# Side chains at an interface: a minibinder for ribosomal protein bL9

Our target is large ribosomal subunit protein bL9, from Pseudomonadota.

Target sequence: MQVILLENISKLGKIGDQVNVKNGFGRNYLLKFNKALRVNKENVDYVNKKKDELTKKNNELKRKFKEIASIINNKKINFTKESKDNGELYASLKPREIASQINKNFKTDVAPSQIVLKEDLNKIGSFKIQLDLFSEVSAKLIIEINK

Starting binder: GHNVDLDNMPAEELAVFVNEMFESMIREYEKKGEEAKAEAVAAMRERYLKRFGVKSFDDLDNAQFAEFFELFDGEQQ

Folding the sequences together gives this model.
Amino acid sequence: MQVILLENISKLGKIGDQVNVKNGFGRNYLLKFNKALRVNKENVDYVNKKKDELTKKNNELKRKFKEIASIINNKKINFTKESKDNGELYASLKPREIASQINKNFKTDVAPSQIVLKEDLNKIGSFKIQLDLFSEVSAKLIIEINK
Amino acid sequence: GHNVDLDNMPAEELAVFVNEMFESMIREYEKKGEEAKAEAVAAMRERYLKRFGVKSFDDLDNAQFAEFFELFDGEQQ
């Protein structure tokens, strides 16, 4: 299907670009979440007229998340957890818990979905994790899990 | 307009695109307060990672991405 973008999407295009995508991808992601519109005369005219406004809005969101990234990048967060004698946790530390602690410590609004865990945090130790805050905006964080 | 051809995009660029897609879908549902739908998208992402035997889309090659897109194109709302 052919769509016109309502926001910049990394590797796909910028606001106002017309792109051809697979039908499921178009329906289940782009159209469903209002990231694009189907190409027709009315929608193309709408997006072209609003392009500067939509670009400014997207740039403001990116700036907000860059500011959050600068606050939290390379910072350390401590958790106190019960563990077995071998240091293994009874339950893995989950993104919701991490986001809650980040927001409490730094007065931010990071969502659990922005936390990328490449491994289960299921033992005592120090772990470096990544946050994907916005398109092309990321930060790294150090998680300390202690008894 | 631009014609973007996902079938010819390098795997490292496809990984960025697919990671941002899942992250965005989850975030939009969370922002709307639809936690069950956000969790369903997260579970779908984990099923794909498990199917390909990887911990991240960063570890897929182009052939695996081609299979991923065929599977995802068959997904329903």
């Amino acid at each position: 299907m052919q769509v016109i973008l309502l926001e910049n999407i990394s590797k796909l295009g910028k606001i106002g670009d017309q792109v051809n995508v697979k039908n499921g991808f178009g329906r289940n992601y782009l159209l469903k979440f209002n990231k694009a519109l189907r190409v027709n005369k009315e929608n193309v005219d709408y997006v072209n007229k609003k392009k500067d406004e939509l670009t400014k809005k997207n740039n403001e969101l990116k700036r907000k998340f860059k500011e959050i990234a600068s606050i939290i990048n390379n910072k350390k967060i401590n958790f106190t957890k019960e563990s077995k004698d071998n240091g293994e946790l009874y339950a893995s530390l989950k993104p919701r818990e991490i986001a809650s602690q980040i927001n409490k410590n730094f007065k931010t609004d990071v969502a659990p979905s922005q936390i990328v865990l490449k491994e289960d945090l299921n033992k005592i130790g120090s772990f470096k994790i990544q946050l994907d805050l916005f398109s092309e905006v990321s930060a790294k964080l150090i998680i300390e899990i202690n008894k | 307009g631009h014609n973007v051809d996902l079938d010819n995009m390098p795997a490292e660029e496809l990984a960025v695109f697919v990671n941002e897609m899942f992250e965005s879908m989850i975030r939009e549902y969370e922002k709307k307060g639809e936690e069950a739908k956000a969790e369903a998208v997260a579970a779908m992402r984990e099923r794909y990672l498990k199917r390909f035997g990887v911990k991240s889309f960063d570890d897929l090659d182009n052939a695996q991405f081609a299979e991923f897109f065929e599977l995802f194109d068959g997904e329903q709302q």

Every structure and outcome here is a computational prediction, judged at the interface, and none is a measurement.

## 1. E20L+F72M

We begin with two substitutions. The binder's Glu20, in helix 1, grazes target Ser10 and Tyr29, while its Phe72, in helix 3, rests against target Phe25.

The mutant ranks worse than the starting design, which remains the current lead. Its placement on the target is too uncertain to read contacts from. Losing the aromatic pairing may hurt, but we cannot separate the two changes.

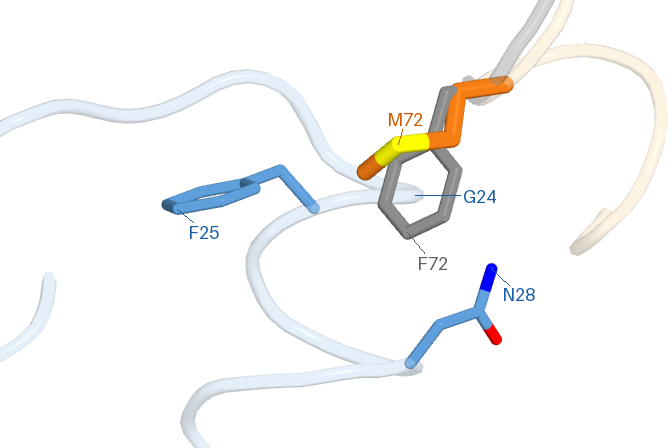
F72M laid onto the earlier pose near target Gly24, Phe25 and Asn28, with the old side chain gray, the new one orange and target residues blue. In every panel, a dashed line is a polar contact in that particular model; the text goes by what most predictions agree on, which may be fewer bonds.

## 2. Q77Y

The binder's last residue, Gln77, brushes target Arg27, Asn28 and Lys32.

With tyrosine here, the ranking hardly moves. The new residue lies against target Asn28 and hydrogen-bonds to its backbone, while its own backbone bonds to target Lys32. Binder Phe72 loses target Phe25, perhaps cancelling those gains.

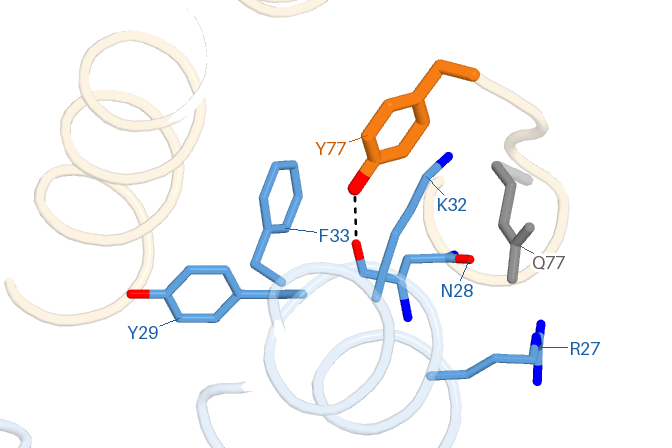
Q77Y beside target Arg27, Asn28 and Lys32.

## 3. G1S+E30Y

Binder Gly1 has no settled partner, and binder Glu30, in helix 1, hydrogen-bonds to target Ser113.

This pair ranks about level with the current lead. The new serine meets target Gln18, the tyrosine only skims Ser113, and binder Glu28 loses its salt bridge to target Lys35. Gains and losses may balance.

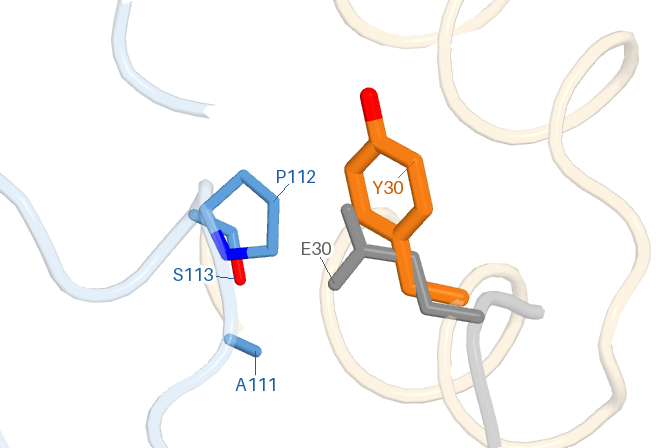
E30Y near target Ala111, Pro112 and Ser113.

## 4. R27Q+E70Q

Now two binder charges are removed. Arg27, in helix 1, lightly touches target Ser113 and Gln114; Glu70, in binder helix 3, has no regular target contact.

The rank is essentially unchanged. Neither glutamine engages the target, so both charges seem dispensable here.

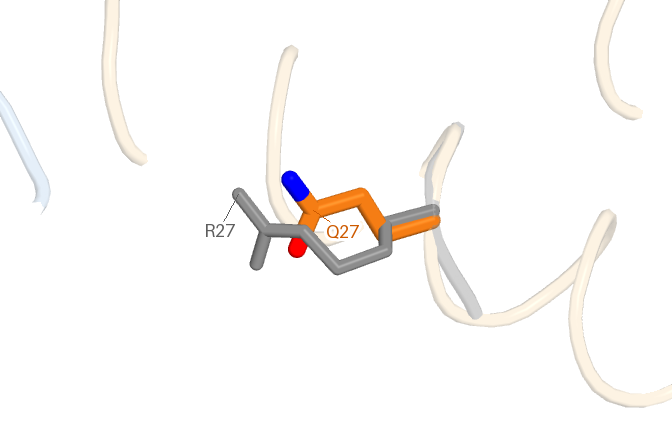
R27Q, with the old binder laid onto the new pose and no target residue near enough to draw.

## 5. V16T+Q77N

Binder Val16, in helix 1, leans on target Lys11, and the binder's terminal Gln77 lies loosely by target Arg27, Asn28 and Lys32.

We get much the same ranking. Threonine lets go of Lys11, while the asparagine's backbone hydrogen-bonds to Lys32. The valine contact is probably a minor one.

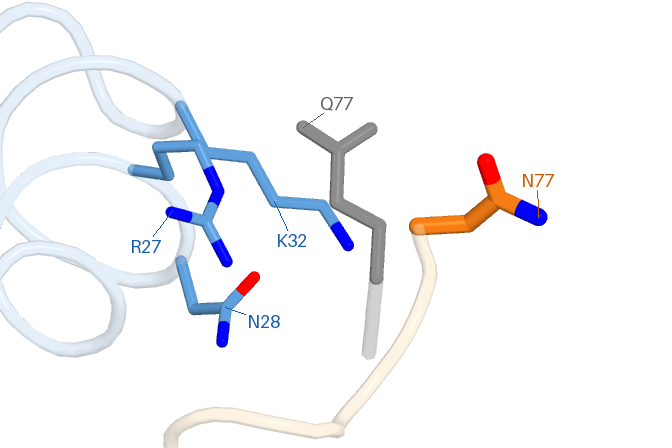
Q77N alongside target Arg27, Asn28 and Lys32.

## 6. G1Y+E35Q

Here the binder's unengaged Gly1 changes together with its Glu35, in helix 2, which forms a salt bridge with target Arg96.

The mutant roughly ties with the current lead. Neither new residue holds a target contact, which suggests that this bridge contributes little.

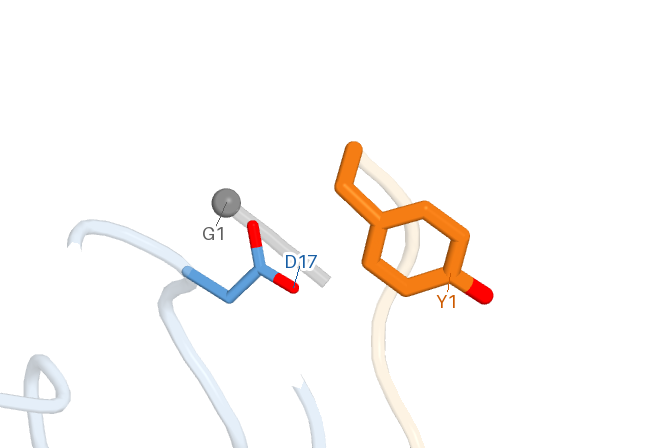
G1Y near target Asp17, with the old binder laid onto the new pose.

## 7. E20S+D58E

Binder Glu20 grazes target Ser10 and Tyr29. Asp58, in a binder loop, pairs its charge with target Lys118.

No real difference in rank follows. Serine keeps a faint touch on Tyr29, and the longer glutamate lies against Lys118 without the salt bridge, which also looks expendable.

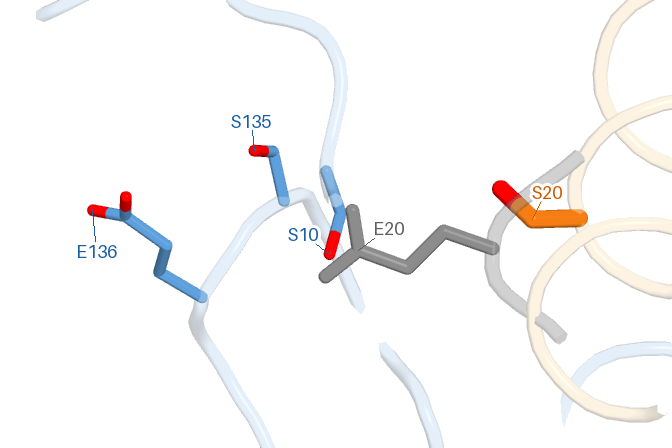
E20S with target Ser10, Ser135 and Glu136.

## 8. H2K

His2, in the binder's opening loop, sits against target Asp17.

Lysine ranks about the same. Yet it forms a salt bridge with Asp17, touches target Val19 and makes backbone-to-backbone hydrogen bonds with target Gln18 and Asn20. Binder Asn3 and Val4 gain contacts too. The contacts alone don't explain this flat result.

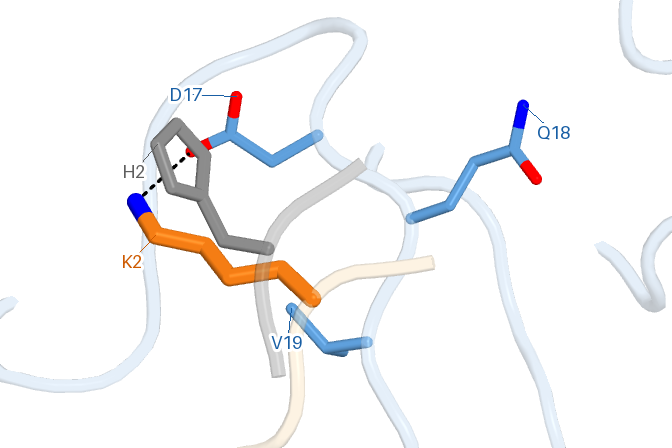
H2K beside target Asp17, Gln18 and Val19.

## 9. V16A+R27M

Both substitutions fall in binder helix 1, where Val16 contacts target Lys11 and the binder's Arg27 just reaches target Ser113 and Gln114.

The ranking holds steady. Neither replacement keeps a lasting contact, and binder His2 slips off target Asp17. Apparently little depends on those interactions.

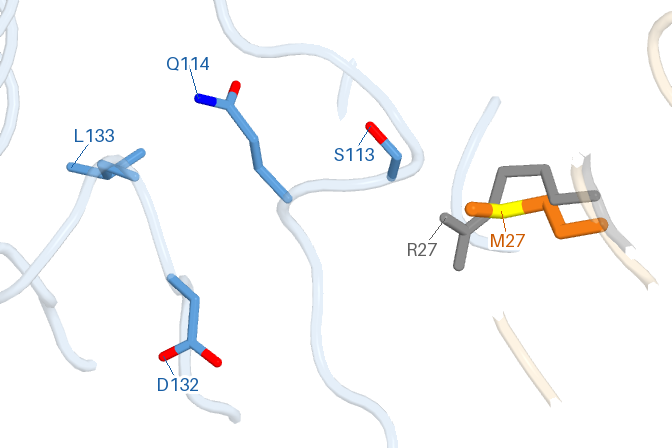
R27M near target Ser113, Gln114, Asp132 and Leu133.

## 10. N3L+E30Y

Asn3, in the binder's opening loop, brushes target Asn20, and binder Glu30 has its hydrogen bond to target Ser113.

This mutant ranks on a par with the current lead, still our starting design. Leucine settles against Asn20 and binder Val4 reaches target Val19, but the tyrosine finds no stable partner. It may be an even trade.

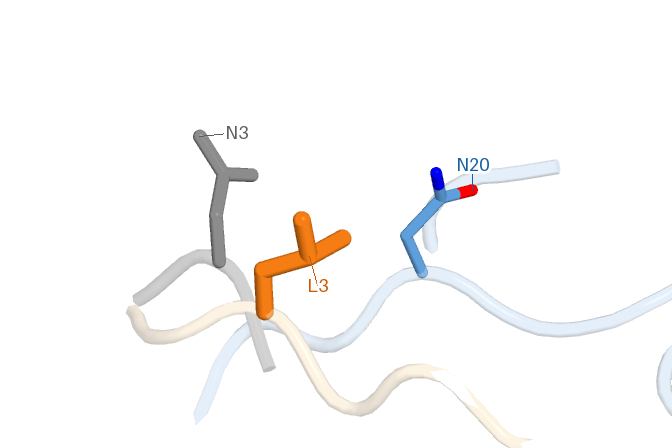
N3L next to target Asn20.

## 11. E13D+E23R

In binder helix 1, Glu13 lies against target Lys11. Further along that helix, Glu23 sits close to another negative charge, target Asp132.

The mutant ranks far better and becomes the current lead. The shorter aspartate stays against Lys11 and adds a salt bridge, while the arginine contacts Asp132 and forms a bridge of its own. Binder Val4 also gains target Val19, and binder Glu20 bonds to the backbone of target Ser10. Turning repulsion into attraction is a plausible reason, though either substitution could contribute.

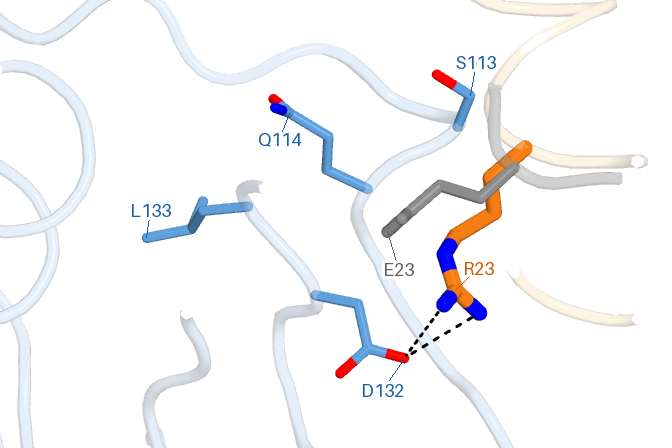
E23R among target Ser113, Gln114, Asp132 and Leu133.

## 12. M25L+E28V

Staying in helix 1, binder Met25 nestles against target Tyr29 and Phe33. Binder Glu28 also touches Phe33, forms a salt bridge with target Lys35 and lies near the like charge of target Glu7.

This combination ranks far worse. Leucine still meets both rings and valine still meets Phe33, but valine cannot pair with Lys35. That loss is a suspect, although mutant 3 loses the same bridge without penalty, so an altered fit against the rings may also matter.

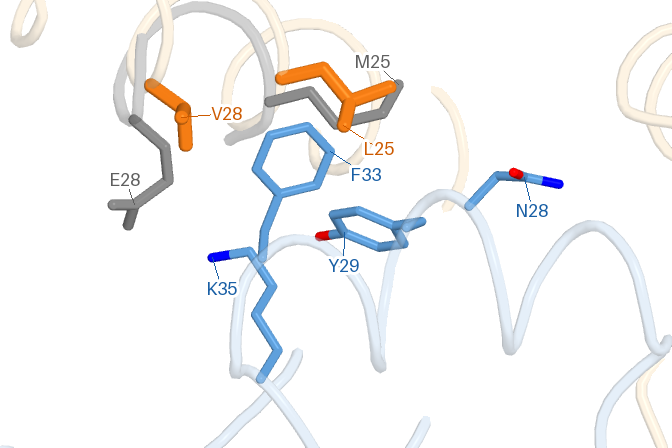
M25L+E28V facing target Asn28, Tyr29, Phe33 and Lys35.

## 13. N3F+E30L

In the current lead, binder Asn3 hydrogen-bonds to target Asn20, and binder Glu30 to target Ser113.

Together the substitutions rank far worse. Phenylalanine only skims target Gln2 and Gln18, and leucine touches Ser113 without bonding. Binder Glu20 loses its bonds to target Ser10, and binder Ile26 leaves Ser113. Salt bridges do appear, from binder Asp7 and Arg27 to target Lys22 and Asp132 respectively. The combined hydrogen-bond losses may outweigh them; we cannot simply blame removing Glu30, since both E30Y mutants hold their rank.

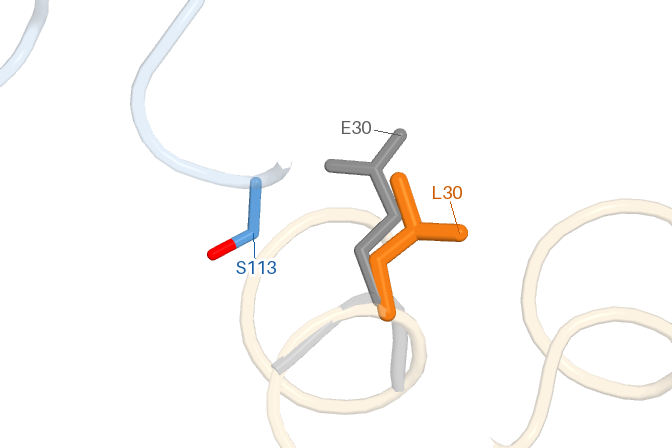
E30L by target Ser113, with the old binder laid onto the new pose.

## 14. R27Y

Binder Arg27, in helix 1, now rests on target Ala111.

Tyrosine ranks better, and we carry it forward. It contacts both Ala111 and Gln114 of the target. Binder Glu20 gains a hydrogen bond to target Ser135, while binder Arg23 meets target Phe134 and gives up its salt bridge with target Asp132. A broad ring probably covers this patch better than a flexible chain; glutamine and methionine, in the starting background, make no lasting contact here.

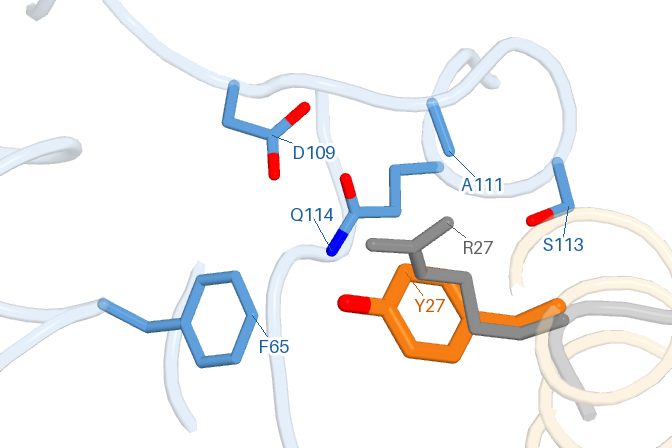
R27Y with target Phe65, Asp109, Ala111, Ser113 and Gln114.

## 15. E20G+E46K

Binder Glu20 now hydrogen-bonds to target Ser10 and Ser135. Glu46, in binder helix 2, has no consistent target partner.

The result ranks worse. Glycine merely grazes target Tyr29, and the lysine stays unengaged. Binder Arg23 regains its bridge to target Asp132 but leaves target Phe134. The lost serine bonds are a likely cause, and glycine may also loosen the helix. E20S is tolerated in mutant 7, but the starting design has no such bonds to lose.

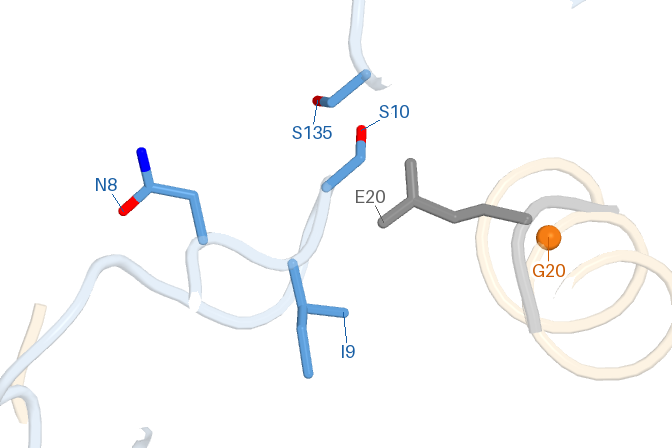
E20G near target Asn8, Ile9, Ser10 and Ser135.

## 16. F17L+Q76P

Binder Phe17, in helix 1, sits among target Ile9, Leu12 and Phe25. Gln76, in the binder's tail, lightly touches target Asn28.

This mutant ranks better and takes over as the current lead. Leucine keeps only Phe25, and proline still just brushes Asn28. Elsewhere, binder Phe69 gains target Phe25, binder Phe72 gains target Gly24, and binder Asp7 bridges to target Lys22, while binder Glu20 loses target Ser10. A smaller side chain may let helix 3 settle closer, or proline may steady the tail; the pair doesn't tell us which.

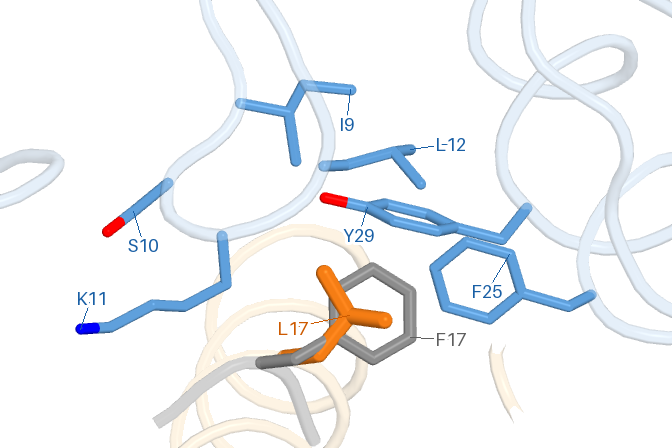
F17L amid target Ile9, Leu12, Phe25 and Tyr29.

## 17. M25I

Binder Met25, in helix 1, lies against target Tyr29 and Phe33.

Isoleucine leaves the rank about where it is, so methionine stays. The branched side chain touches the same rings, suggesting some latitude in hydrophobic shape here.

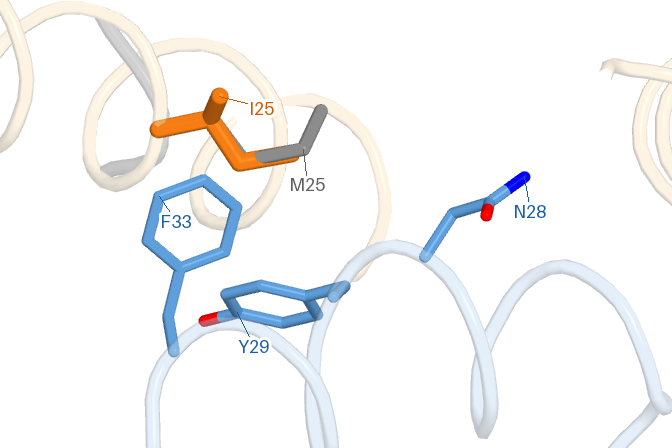
M25I beside target Asn28, Tyr29 and Phe33.

## What this target wants

The best design is mutant 16, which carries E13D+F17L+E23R+R27Y+Q76P. It ranks far better than the start, and its interface is predicted with confidence.

Final binder: GHNVDLDNMPAEDLAVLVNEMFRSMIYEYEKKGEEAKAEAVAAMRERYLKRFGVKSFDDLDNAQFAEFFELFDGEPQ

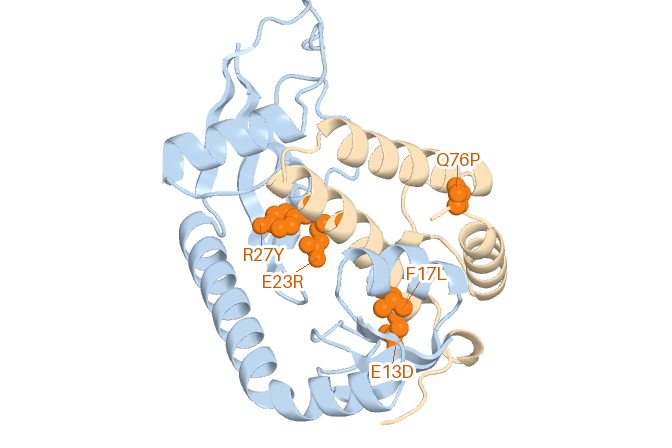
The final complex, with the target pale blue, the binder pale orange and side chains that differ from the start as orange spheres.

The predictions favor a hydrophobic face against the target's aromatic helix. Binder Leu17, Met21, Phe69 and Phe72 gather around target Phe25, and methionine or isoleucine at binder position 25 covers target Tyr29 and Phe33. Tyrosine at binder position 27, against target Ala111 and Gln114, is the one improvement isolated by a single substitution.

Around that face, they favor matched polar partners: binder Asp13 by target Lys11, binder Arg23 by target Asp132, and binder glutamates 20, 28 and 30 by target Ser135, Lys35 and Ser113 respectively. These preferences come from paired substitutions, so hold them more loosely. Extra contacts at the binder's ends do little for the ranking.

For predicted binding, avoid an acid facing target Asp132, avoid glycine at binder position 20, and be wary of replacing helix 1's interface glutamates with aliphatic side chains.